The target is a lipoyl-binding domain-containing protein from Ochrophyta.

Target sequence: MFQTIARMSKNITMPRLSPTHTQARIIRLEVSNGDHVVEYDPVFTVECSADLVTPAFRNFPDQKLKMIVETQEEGTITKLETKLLGQWVEVGTNLGVIDDGDPVDGEWMWQAYSTNSNDE

Starting minibinder: MKKRTLKEILQRAKKRINLRIEKLRAQGMKLEDKYIEIKNEITIEGDTVFVATLILHKGEVVEIMFFRYQLLLPGQ

Modelled complex:
């Protein structure tokens, strides 16, 4: 018997970008069910409610920022909530699973960065 | 859920910020090192660390980044 490095499937949740951030909506899905993703792959582009703004970001008062969200997890995209495309949802809403063959445990890690997308 | 020390978190964020700068250069943005300024806001809420990053060039914001990490607290 050899020691297997524990990897867990993760819930894809709507990112909470800051402690005050409450809502976002997917404006573009970058993946489909069945796609394999690795760290740094884009998963979706979101529009975020303006309440993510903190004093450090005063240059963006009242703007709903558009952000590309990338995974820090590896696995197969499953159970993607495509019906929620375009709908404002609360941060933390379950949007799918990154499945690596093990039971689901916890929320995915991610990073996000601004985009100049003209999709809206 | 992978938990990290604060030192590891800062090192990972710094790496991603530097990689993002290089990606912006590769996309054609003229970013001169002497004019780049990085402003980070770090907020800790329980065992969650939020890092919000502004990358400025000549006083203008050229990139906004957000990271979520889990903090490894003493005794965990």
């Amino acid at each position: 018997m050899f020691q297997t490095i524990a990897r867990m499937s993760k819930n894809i949740t709507m990112p909470r970008l800051s402690p005050t951030h409450t809502q976002a909506r997917i404006i573009r899905l970058e993946v489909s069910n069945g796609d394999h993703v690795v760290e740094y792959d884009p998963v979706f582009t979101v529009e975020c409610s303006a309440d993510l703004v903190t004093p450090a970001f005063r240059n963006f008062p009242d703007q709903k920022l558009k952000m590309i969200v990338e995974t820090q997890e590896e696995g197969t995209i499953t159970k993607l909530e495509t019906k929620l495309l375009g709908q404002w949802v609360e941060v933390g809403t379950n949007l799918g699973v990154i499945d690596d063959g093990d039971p689901v445990d916890g929320e995915w890690m991610w990073q996000a960065y601004s985009t100049n997308s003209n999709d809206e | 859920m992978k938990k990290r020390t604060l030192k590891e978190i800062l090192q990972r964020a710094k790496k991603r910020i530097n990689l993002r700068i290089e990606k912006l250069r590769a996309q054609g943005m003229k970013l001169e090192d002497k004019y780049i300024e990085i402003k980070n806001e770090i907020t800790i809420e329980g065992d969650t660390v939020f890092v919000a990053t502004l990358i400025l060039h000549k006083g203008e914001v050229v990139e906004i980044m957000f990271f979520r990490y889990q903090l490894l607290l003493p005794g965990q």

All structures here are predicted, and every effect on binding is computed from them rather than measured.

The first variant carries F66M. In the binder's third strand, F66 rests against target L17, L52, F57 and M67. The mutation is predicted to render the binder neither more nor less potent, so the starting design remains the reference for comparison. The pose shifts, but methionine keeps target L17 and L52 and the backbone hydrogen bond to A112, which may suffice.

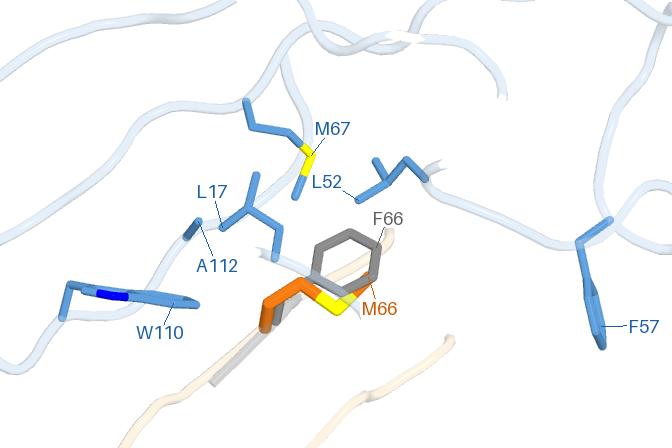
F66M near target L17, L52, F57 and M67, with the old side chain gray, the new one orange and target residues blue. Throughout, dashed lines are the polar contacts of just the one model drawn; the text goes by what most predictions agree on, which may be fewer bonds.

E63N replaces a third-strand glutamate that hydrogen-bonds to the backbone and side chain of target S114. The bottom line is greatly improved predicted binding, and this variant becomes the reference. Asparagine keeps the bond to the S114 backbone, which binder R20 now reaches too. A neutral amide may be easier to bury here than a carboxylate.

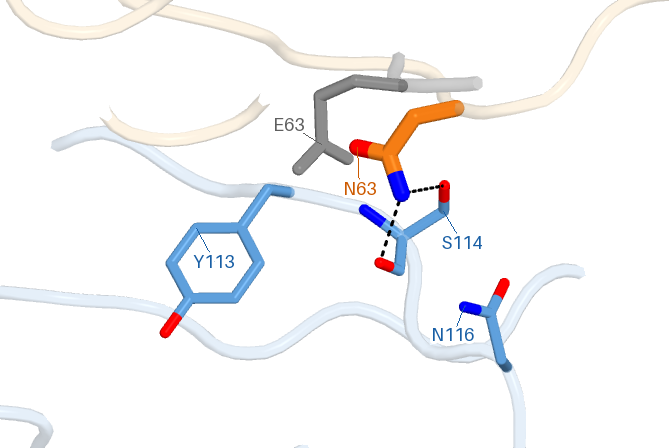
E63N beside target Y113, S114 and N116.

I64Q alters the next residue, which lies against target F60 and L65 and pairs its backbone with S114. Carrying I64Q, the binder is expected to be weaker than the reference. The pairing survives but the nonpolar contacts go, suggesting that a polar side chain suits this patch poorly.

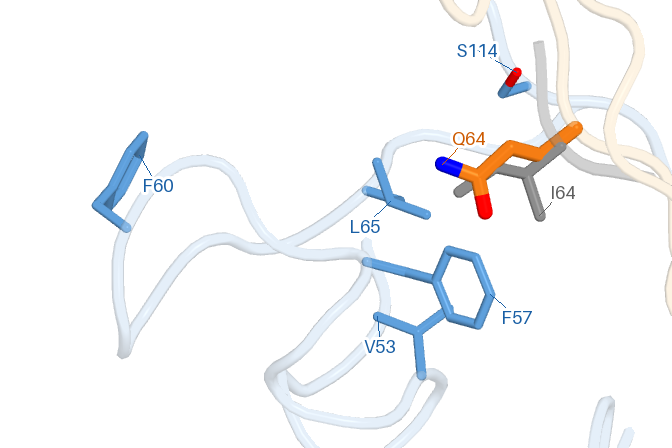
I64Q among target F60, L65 and S114.

In the binder's helix, R12H replaces an arginine that forms a salt bridge with target E39 and a hydrogen bond with Y40. Modeling suggests that the binder loses affinity. Histidine keeps only the bond to Y40, probably being too short and too weakly charged to engage E39.

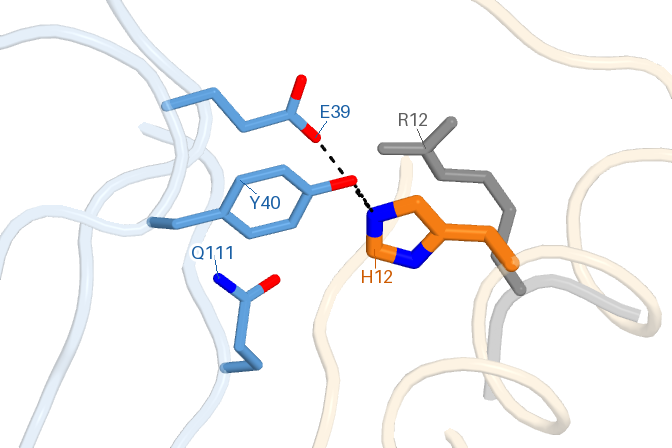
R12H with target E39 and Y40.

Further along the helix, R20Y changes a residue that leans on target Y113 and hydrogen-bonds to the S114 backbone. With this mutation, the design is predicted to bind worse than the reference. Tyrosine still meets Y113 but misses S114, a loss apparently not repaid by a new salt bridge from binder K23 to target E70.

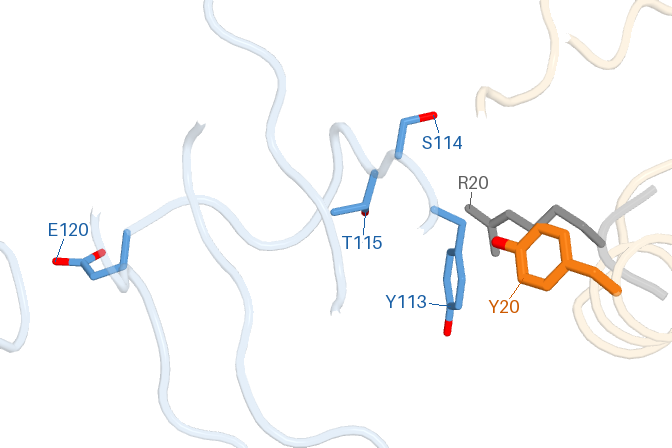
R20Y beside target Y113 and S114.

M1S changes the binder's first residue, which touches target K10. If it is engineered in, the target is predicted to find the binder a much tighter partner, and M1S joins E63N in the reference. Serine contacts target M109 and hydrogen-bonds to E73 through both backbone and side chain, plausibly anchoring the chain end.

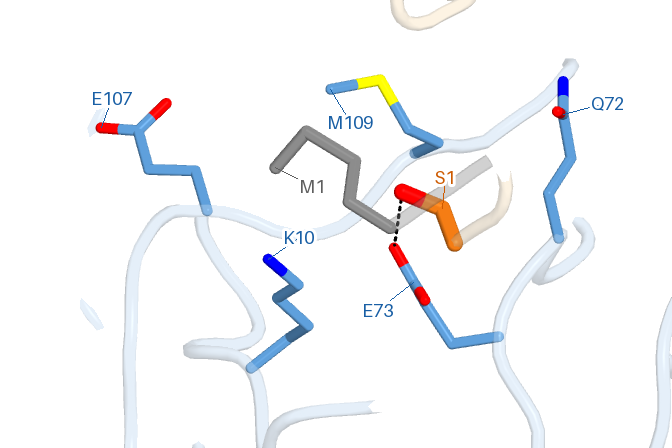
M1S with target K10, E73 and M109.

I64L replaces an isoleucine that now holds target S114 through its backbone alone. The mutation renders the binder less potent in the prediction. Leucine reaches target F57 and F60, but binder S1 loses its backbone bond to target E73, and binder R4 its salt bridge to target E39. Local packing may come at the expense of distant polar contacts.

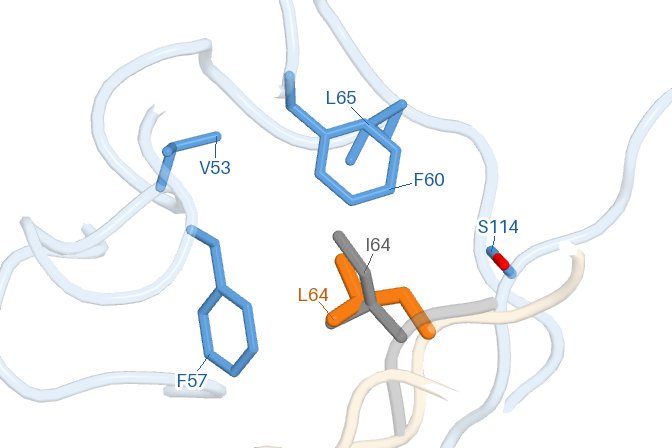
I64L near target F57, F60 and S114.

R68Q alters a third-strand arginine that forms a salt bridge with target E107, lies across M109 and W110, and makes backbone hydrogen bonds to Q72 and W110. The predicted result is poorer binding. Glutamine preserves most of this and adds a bond to the target W108 backbone, but offers E107 only a hydrogen bond, so the charge seems to matter.

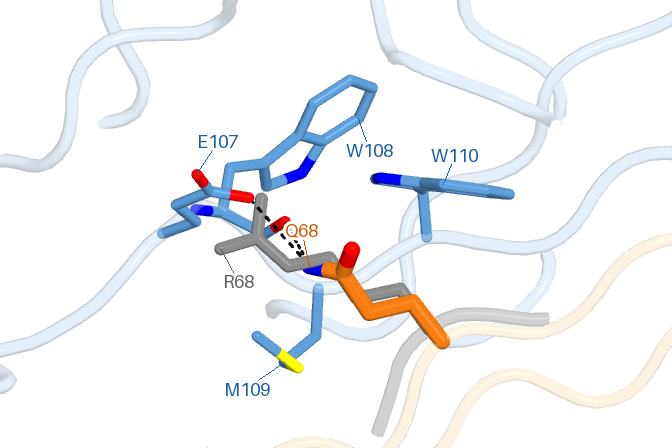
R68Q against target E107, W108, M109 and W110.

R68V removes the same arginine from target E107, M109 and W110. Carrying it, the binder is expected to be far weaker than the reference. The pose shifts: valine meets target L17 and W110, its backbone pairs with A112 instead of W110, and binder S1 leaves target E73. The strand appears to slip out of register.

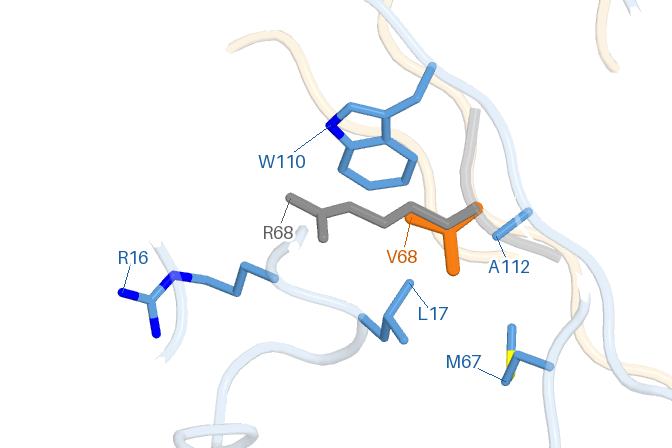
R68V near target L17, W110 and A112, with the old binder laid onto the new pose.

K23E reverses the charge of a helix residue with no stable target partner. Modeling suggests that affinity is retained, and the reference stands. Glutamate only grazes target Y113. Elsewhere, gains such as binder L19 meeting target Y40 may offset losses such as binder R20's salt bridge to target E120.

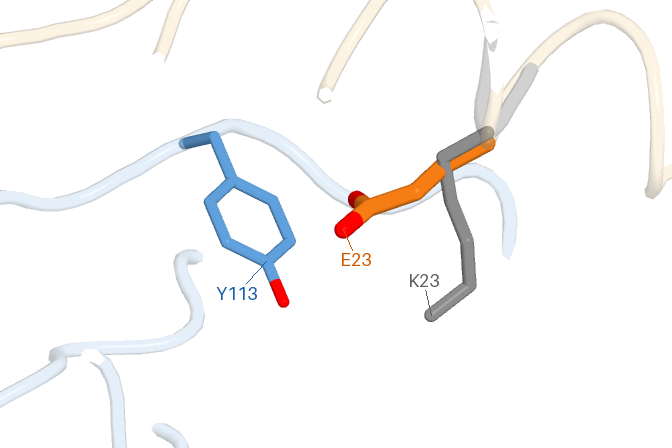
K23E near target Y113.

R16F replaces the binder's helical R16, which rests on target Y40 and forms a salt bridge with E70. The variant is predicted to bind far worse than the reference. Phenylalanine contacts target Y40, Q111 and Y113, but the bridge is gone, and binder R20 loses its bonds to target S114 and E120. Aromatic packing seems a poor substitute for this polar network.

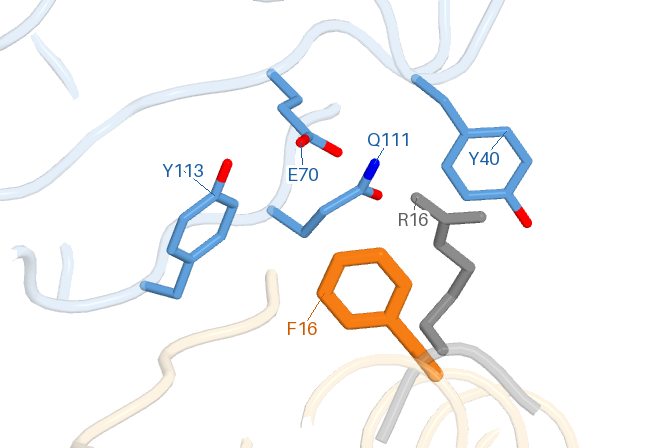
Binder R16F among target Y40, E70, Q111 and Y113.

F66M returns on the current reference, where the ring touches target L17, L52, M67 and W110. The target is expected to find the binder an essentially unchanged partner, and F66 stays. Methionine keeps target L17, W110 and the backbone pairing with A112, again suggesting that a flexible hydrophobic chain can stand in for the ring.

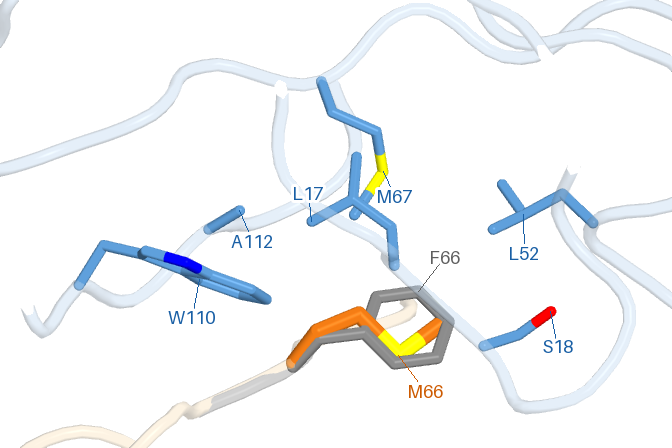
F66M with target L17, L52, M67 and W110.

K2L+R20V+F67I changes a loop lysine with no lasting contact, the arginine that engages target Y113, S114 and E120, and a phenylalanine lying on target Q111. Together they render the binder far less potent in the model. Binder L2 gains target Q72, E73 and M109, while its neighbor S1 loses E73 and M109. V20 keeps only Y113, and I67 still meets Q111. The lost polar bonds are a likely cause, though no single mutation can be blamed.

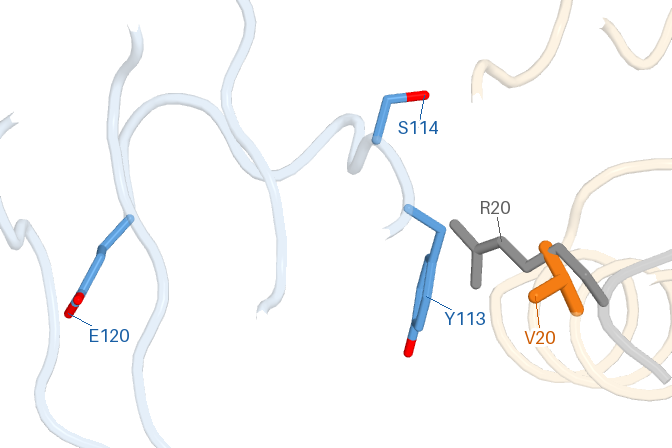
R20V beside target Y113, S114 and E120.

R12V+F50D+R68L replaces the arginines paired with target E39 and E107, along with a second-strand phenylalanine that brushes target R16 and W110. The bottom line is much poorer predicted binding. V12 merely skims target Y40 and D50 target R16, while L68 still lies on target M109 and W110. The missing salt bridges probably contribute, in line with the single mutations at 12 and 68.

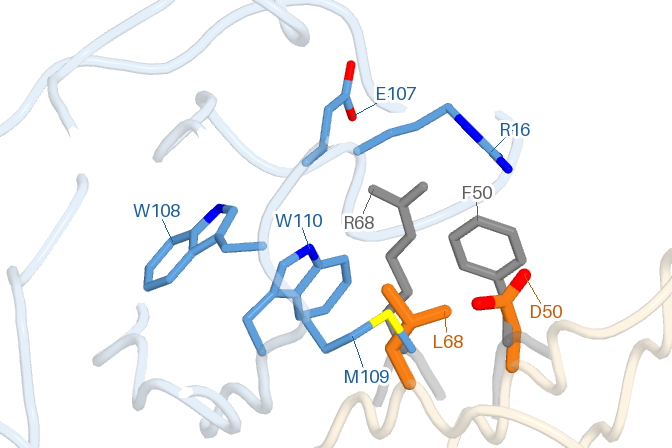
R68L and F50D near target R16, E107, M109 and W110.

E45Y replaces a first-strand glutamate that forms a salt bridge with target R16. Carrying it, the binder is predicted to be no different from the reference, which is kept. Tyrosine finds no steady partner, so this bridge seems to contribute little.

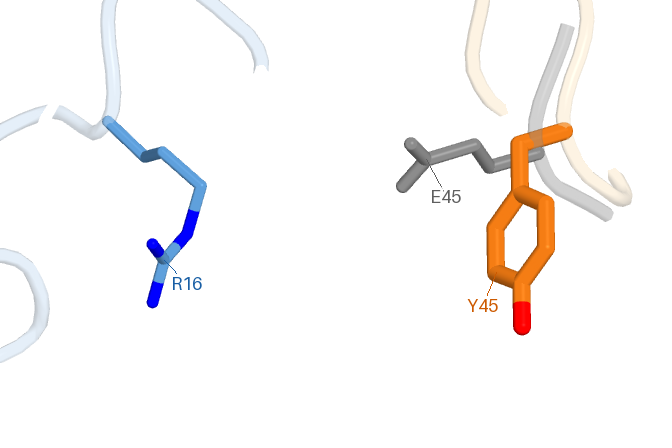
E45Y near target R16.

N63D+I64Y+L73R changes the neighboring strand residues bonded to target S114, plus a loop leucine without a stable contact. Modeling suggests a loss of affinity. D63 and Y64 still hold S114, Y64 adds target V53, and R73 remains unengaged. Binder R20 and Q27 lose contacts with target E120, which may matter, but the mutations' effects cannot be separated.

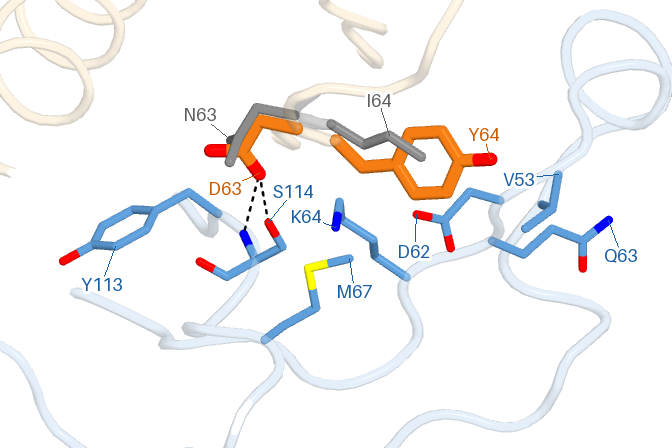
I64Y and N63D with target V53, Y113 and S114.

R12A+F67I+R68L alters residues that engage target E39, Q111 and E107, respectively. The variant is predicted to bind far worse than the reference. A12 makes no lasting contact, I67 keeps Q111, and L68 only rests on target W110, without backbone pairing. Binder R16 also loses its bridge to target E70, so the damage probably reflects a broad loss of polar anchors.

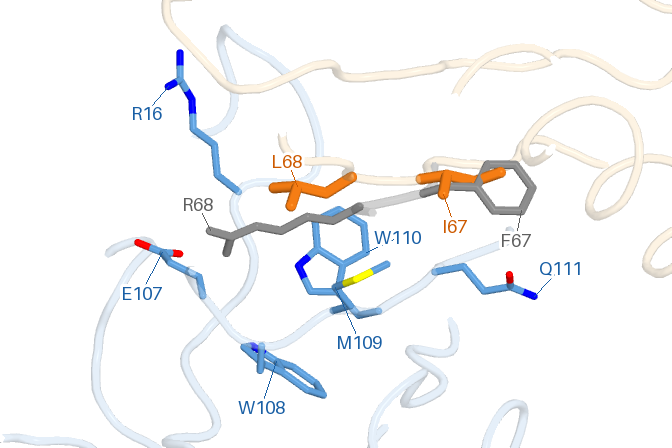
R68L and F67I near target E107, W110 and Q111.

R68P puts proline where arginine pairs its charge with target E107 and its backbone with W110. If it is introduced, the target is expected to find the binder a much looser partner. Only packing against W110 remains at this position. Proline lacks both the charge and a backbone NH, which likely explains the size of the loss.

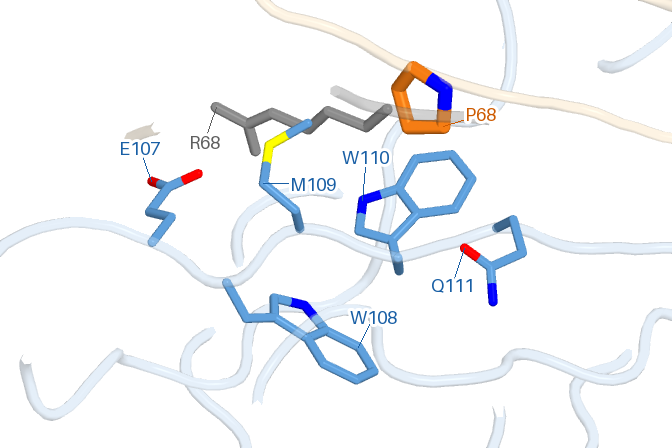
R68P against target E107, M109 and W110.

K23E+T48I+V51I changes a helix residue and two second-strand residues, none in steady contact with the target. The combination is predicted to render the binder more potent, and it becomes the reference. I48 settles against target M109, E23 grazes target Y113, and I51 stays unengaged, while binder R68 gains a bond to the target W108 backbone. Since K23E alone changes little, hydrophobic packing by I48 is a plausible reason, but no variant isolates it.

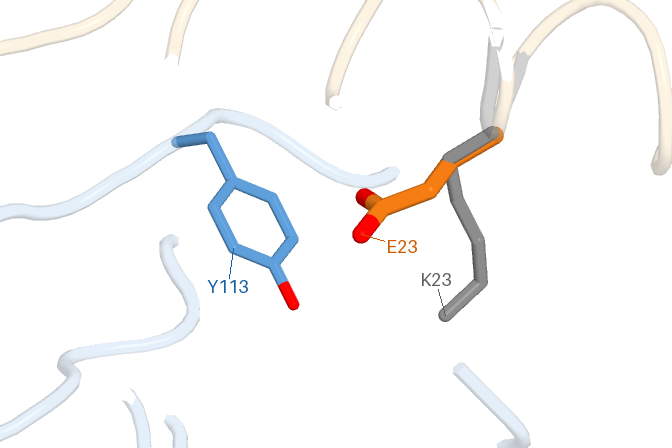
K23E beside target Y113.

The best design overall carries M1S+K23E+T48I+V51I+E63N. It is predicted to bind far better than the start, and its interface is modeled with confidence.

Final sequence: SKKRTLKEILQRAKKRINLRIEELRAQGMKLEDKYIEIKNEITIEGDIVFIATLILHKGEVVNIMFFRYQLLLPGQ

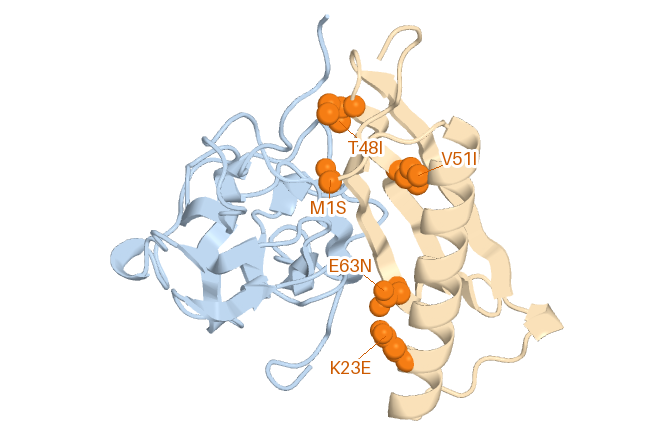
The final complex, with the target pale blue, the binder pale orange and side chains that differ from the start as orange spheres.

The predictions favor a binder whose third strand pairs, through the backbones of residues 64, 66 and 68, with target S114, A112 and W110. Along that strand they prefer asparagine to glutamate at 63, isoleucine to leucine or glutamine at 64, and arginine at 68, while phenylalanine or methionine serves at 66. On the helix they favor arginines at 12, 16 and 20, facing the target's acidic E39, E70 and E120 and its Y40 and Y113. A small polar serine at position 1 suits target E73, and a hydrophobic residue at 48 may help cover target M109. Binder positions 23 and 45 appear tolerant. The changes to avoid are those that trade these arginines for neutral side chains, above all valine or proline at 68 and phenylalanine at 16.